Engineer: The target is 4a-hydroxytetrahydrobiopterin dehydratase from Bacteroidota.

Target sequence: MWKKEDQKLVREFTFNSFAAALAFIQEVGLLAEAHHHHPTIINTHSQVRLELTTHDADHTITGKDYALAEAIDSLEATDPASSRRQ

Starting binder: MSLVETAIQVVLNIATMIINRILRSGESDKEKRRKIRLVQENALKAIIGILESFEKAGGDVRGVSWKLDMSEV

All structures and binding changes here are computed predictions, not laboratory measurements. What does M17L do to the binder?

Analyst: M17L is predicted to bind about as well as the starting design. Position 17 is in the first helix, and neither methionine nor leucine keeps a contact with the target in this pose. The starting design remains the current lead.

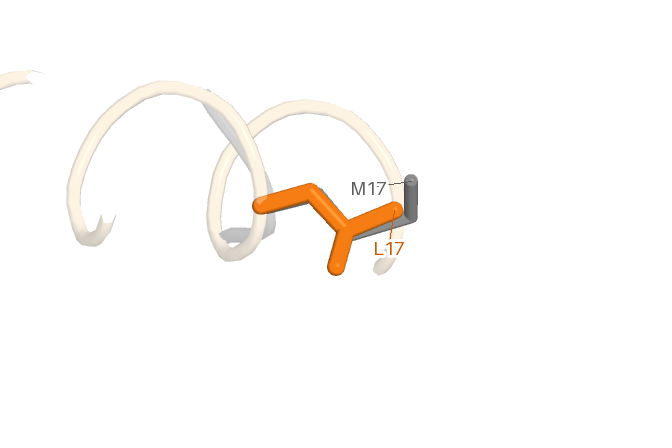
M17L, with the old side chain gray and the new one orange; target residues, otherwise blue, are too distant to be drawn. These views use one predicted model apiece and draw its polar contacts as dashes; the text goes by what most predictions agree on, which may be fewer bonds.

Engineer: What about L38K, in the second helix?

Analyst: L38K is computed to be neutral. It adds a positive charge, but neither side chain engages the target. Binder S65 loses its hydrogen bond to the backbone of target N43, at no apparent cost.

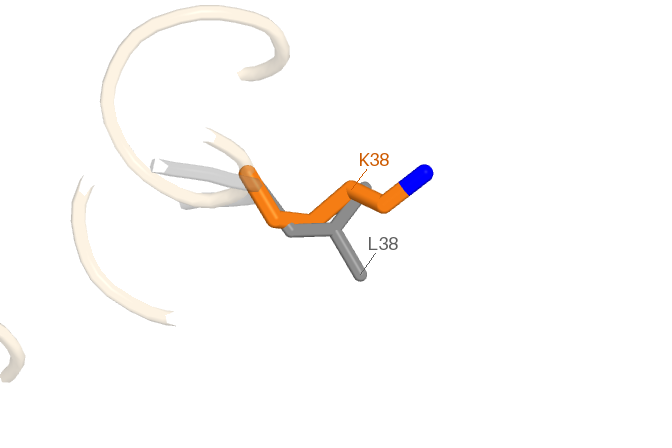
L38K, with no target residue near enough to draw.

Engineer: And S71L, in the binder's tail?

Analyst: S71L leaves predicted binding about the same. Serine only grazes target T40, T53, H55 and H59, and leucine just brushes H55, so the hydrophobic side chain finds little to settle against. The backbone hydrogen bond from binder V73 to target H55 also disappears.

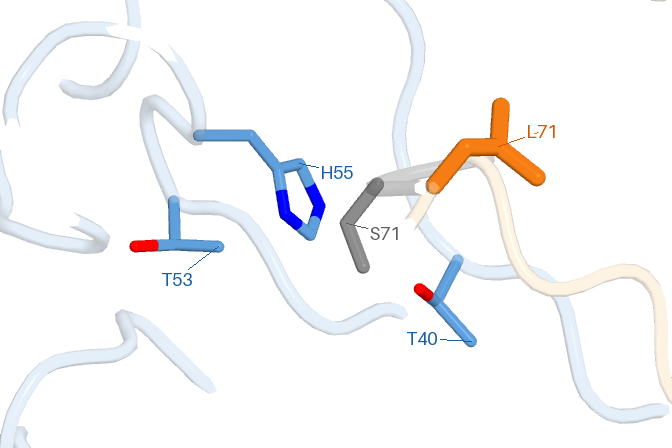
S71L beside target T40, T53 and H55.

Engineer: How does E27L fare?

Analyst: The E27L mutant is expected to be neither stronger nor weaker. This loop position between the helices makes no lasting contact with the target, whether charged or hydrophobic. None of the replacements so far is kept.

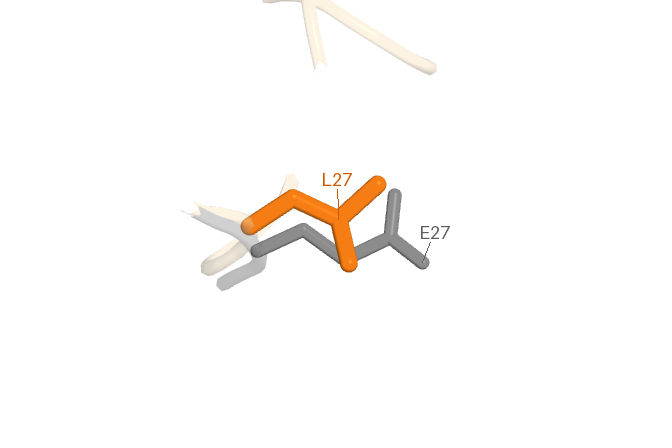
E27L, with no target residue within drawing range.

Engineer: What happens with K67T, in the binder's strand?

Analyst: K67T is predicted to bind worse and is dropped. The long lysine side chain lies against target T40 and I42, whereas threonine reaches only I42. Binder D69 picks up packing against T40, and binder V73 loses its hydrogen bond to target H55. S71L loses that same bond without a penalty, so the shorter reach at 67 is the likelier cause.

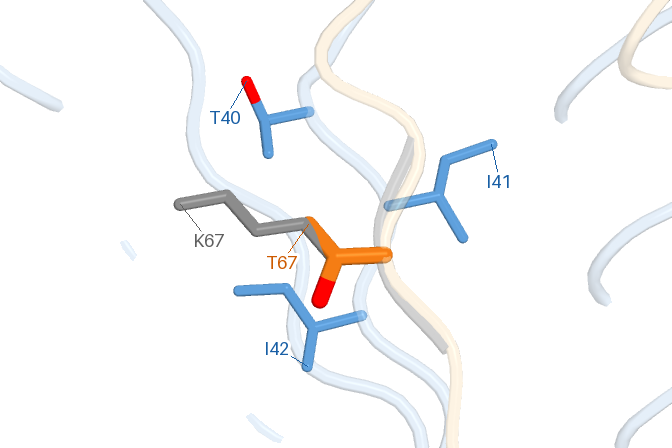
K67T with target T40, I41 and I42.

Engineer: And its neighbor, W66V?

Analyst: W66V is computed to be highly favorable, and this mutant becomes the current lead. Tryptophan rests against target I25, I41 and N43 and hydrogen-bonds to N43, in addition to a backbone-to-backbone bond with that residue. Valine keeps only the backbone bond, and the binder shifts.

Its first helix now meets the target, with binder L3 against target F18 and A19, and binder T6 against target L22. In the second helix, binder R37 leaves target H38, and binder E41 moves away from target E33, separating two negative charges. The smaller, strand-friendly valine probably permits a better overall fit, even though it touches less of the target itself.

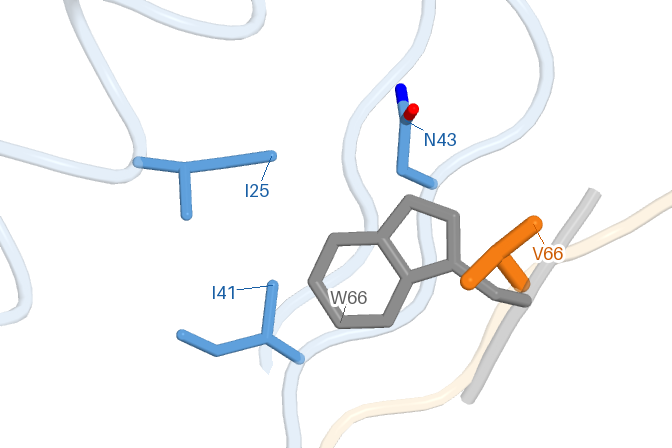
W66V with target I25, I41 and N43.

Engineer: From that lead, what does V66F do?

Analyst: V66F is expected to be a much weaker binder. The mutant cannot be placed reliably on the target, so there are no new contacts to read. Valine pairs its backbone with target N43, and a bulky ring, as with tryptophan, may obstruct the arrangement valine allows. V66 stays.

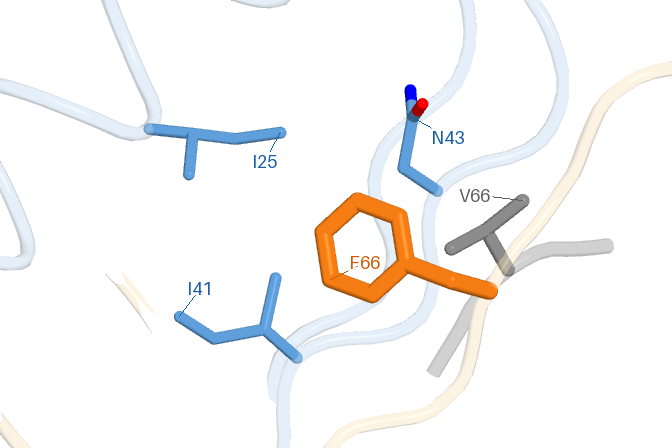
V66F with target I25, I41 and N43.

Engineer: What does M17L do on the W66V background?

Analyst: Here M17L is predicted to bind better, making W66V/M17L the current lead. In the shifted pose, methionine lies against target L30 and E33, and leucine keeps both partners. Elsewhere, binder V64 gains contact with target F18 and a backbone bond to target H45, while binder V66 settles against target N43. Binder F54, S65 and K67 lose interactions with target F18, T44 and T40, respectively.

The less flexible leucine may suit this helical surface better, though its own contacts do not explain the gain. A replacement that is neutral away from the interface can matter once the pose brings it into contact.

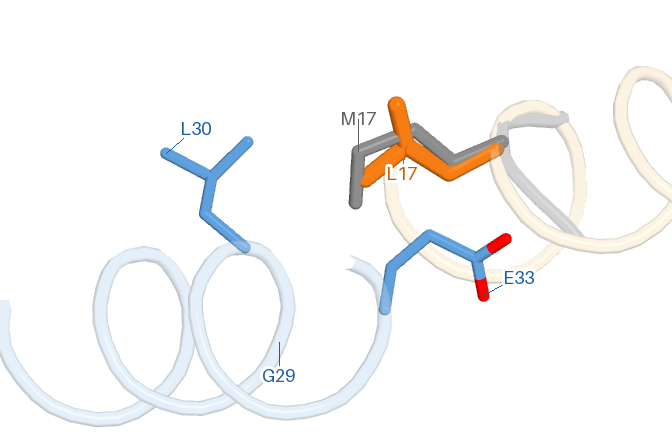
M17L with target G29, L30 and E33.

Engineer: What about V73F, at the binder's C-terminus?

Analyst: V73F makes no real difference to predicted binding and is not kept. Valine has no stable partner, and phenylalanine only skims target H36, H37 and H38. A ring on a chain end probably offers little unless it can be buried.

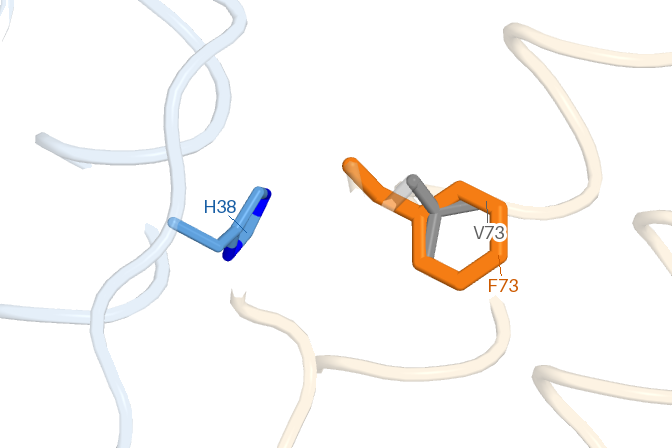
V73F near target H38.

Engineer: And V64W, in the loop before the strand?

Analyst: V64W is computed to be strongly unfavorable. Tryptophan retains valine's contact with target F18 and its backbone bond to target H45, and adds packing and a hydrogen bond to target N43. Binder K67 regains target T40, but binder V66 stops packing against N43. The large ring may crowd the start of the strand pairing, outweighing the added contacts. The current lead keeps V64.

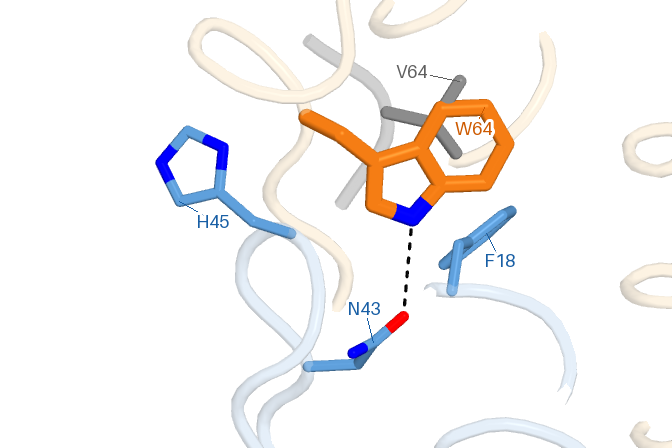
V64W with target F18, N43 and H45.

Engineer: How does N13Y, in the first helix, turn out?

Analyst: N13Y is predicted to bind far worse. Asparagine hydrogen-bonds to target Q26, while the tyrosine mutant has no dependable modelled pose. A compact amide is a natural partner for glutamine, and tyrosine may be too large to fit between the helices or reproduce that bond.

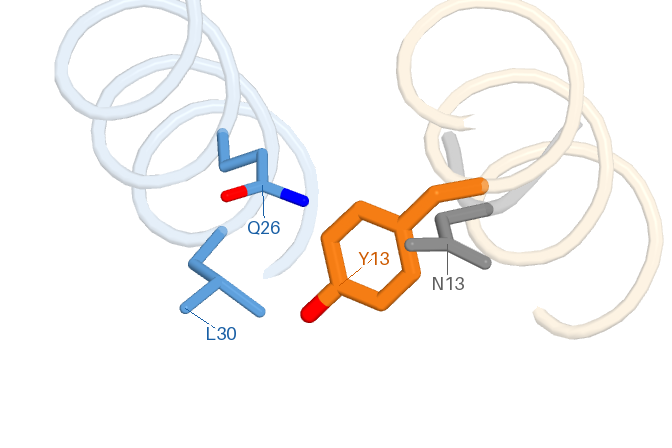
N13Y with target Q26 and L30.

Engineer: What does T6I do, earlier in that helix?

Analyst: T6I is expected to match the current lead, so threonine stays. Both residues touch target L22. Both are also branched near the backbone, and exchanging the hydroxyl for more hydrocarbon seems to add nothing.

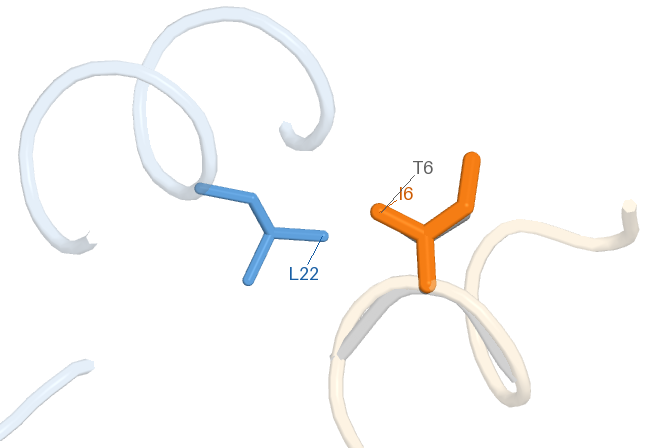
T6I beside target L22.

Engineer: And D69E, in the strand?

Analyst: The D69E mutant is expected to be a far weaker binder. Aspartate both touches target T40 and hydrogen-bonds to it. Glutamate keeps the contact but loses the bond, and a new contact between binder V61 and target F18 does not compensate. Since the charge is unchanged, the extra methylene probably puts the carboxylate out of position.

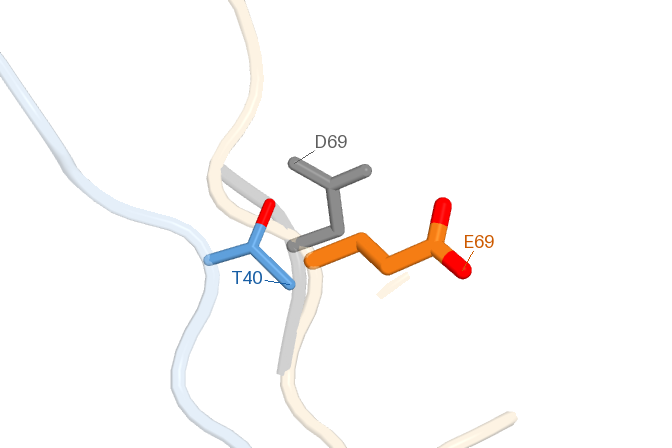
D69E beside target T40.

Engineer: What about R21Q, late in the first helix?

Analyst: R21Q is computed to be very unfavorable. Arginine lies against target E33 and H36 and forms a salt bridge with E33. With glutamine, no trustworthy pose emerges. It is shorter and uncharged, so loss of the salt bridge is a plausible cause. The current lead keeps R21.

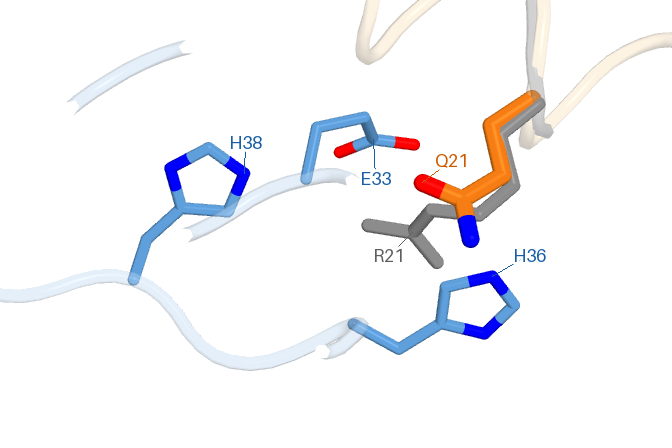
R21Q laid onto the earlier design's pose, with target E33, H36 and H38.

Engineer: How does V66Y compare with the current lead?

Analyst: V66Y is predicted to bind much worse. Valine both packs against target N43 and pairs with its backbone, whereas the tyrosine mutant's placement is uncertain. Tryptophan, phenylalanine and tyrosine all trail valine by a wide margin, which points to bulk as the problem, whether or not the ring carries a polar group.

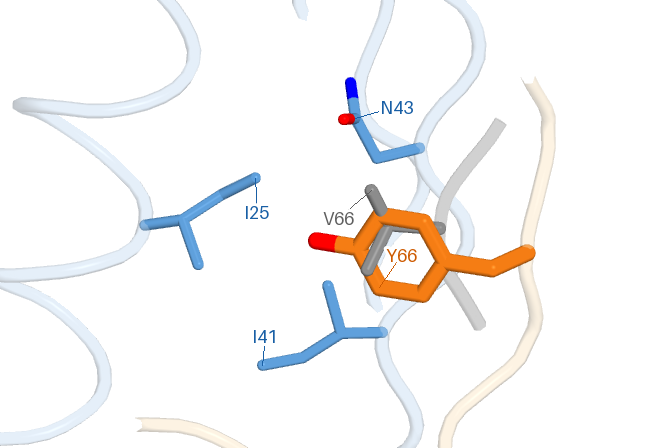
V66Y with target I25, I41 and N43.

Engineer: And T6L?

Analyst: With T6L, computed binding is essentially unchanged, and the replacement is not kept. Leucine contacts target L22 as threonine does, and binder N13 adds packing against target Q26. Threonine, isoleucine and leucine all appear adequate for covering L22.

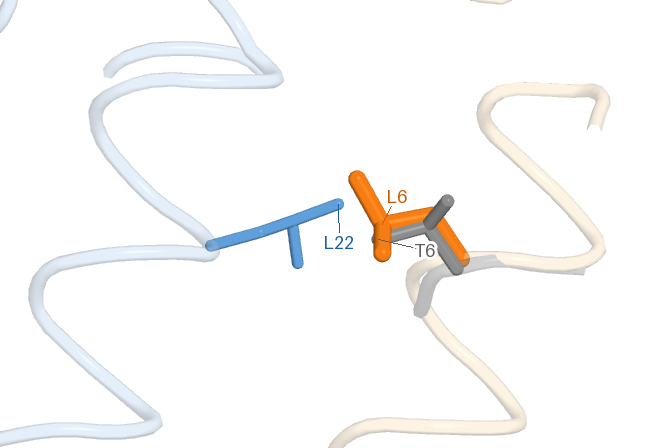
T6L beside target L22.

Engineer: What does R62K do, in the loop after the second helix?

Analyst: R62K is expected to give a weaker binder. Arginine rests against target H45, but lysine holds no steady contact. Binder V64 loses target F18 and its backbone bond to H45, and binder V66 loses its packing against target N43. Binder S65 and K67 regain interactions with target T44 and T40, which does not offset this. Arginine's flat guanidinium group may hold the loop against the histidine in a way that positive charge alone cannot.

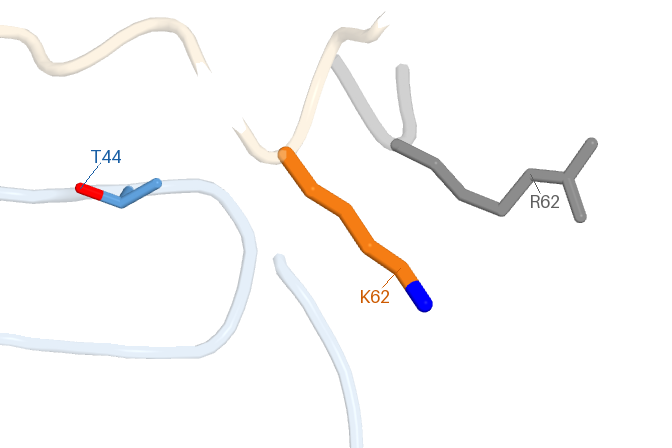
R62K, with the old binder laid onto the new pose and target T44 drawn.

Engineer: Which design is best overall?

Analyst: W66V/M17L, which is predicted to bind far better than the starting design and has a confidently modelled interface.

Final sequence: MSLVETAIQVVLNIATLIINRILRSGESDKEKRRKIRLVQENALKAIIGILESFEKAGGDVRGVSVKLDMSEV

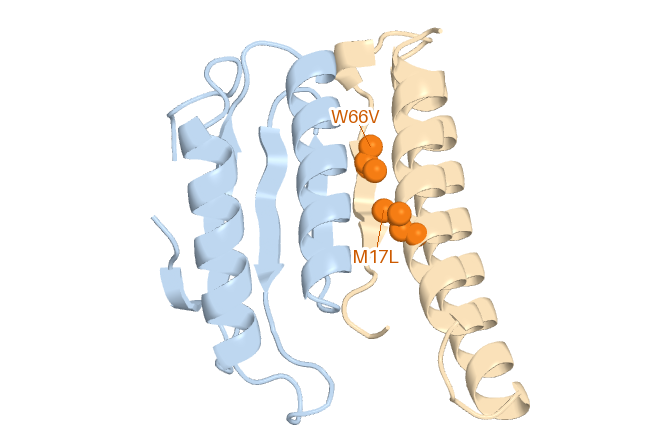
The final complex, with the target pale blue, the binder pale orange and the W66V/M17L side chains as orange spheres.

Engineer: What does this target want from a binder?

Analyst: The predictions favor a helix lying along the target's helix and a strand paired with its strand. On the binder's first helix, L3, T6, A7, V10, I14 and L17 form a mostly hydrophobic face covering the target from F18 to E33, and binder I18 meets target H38. Position 6 accepts threonine, isoleucine or leucine, while 17 prefers leucine to methionine. The favored polar residues are asparagine at 13, for target Q26, and arginine at 21, for target E33.

Along the other edge, the backbones of binder V64, V66 and L68 pair with target H45, N43 and I41, with compact valines favored at 64 and 66. Around them, the predictions favor arginine at 62 against target H45, lysine at 67 against target I42, and aspartate at 69 bonded to target T40. Binder M70 and E72 extend the interface to target H38 and H55.

The predictions disfavor large aromatics at binder positions 13, 64 and 66, glutamine at 21 and threonine at 67. They also disfavor R62K and D69E, so length and shape appear to matter there even when charge is preserved.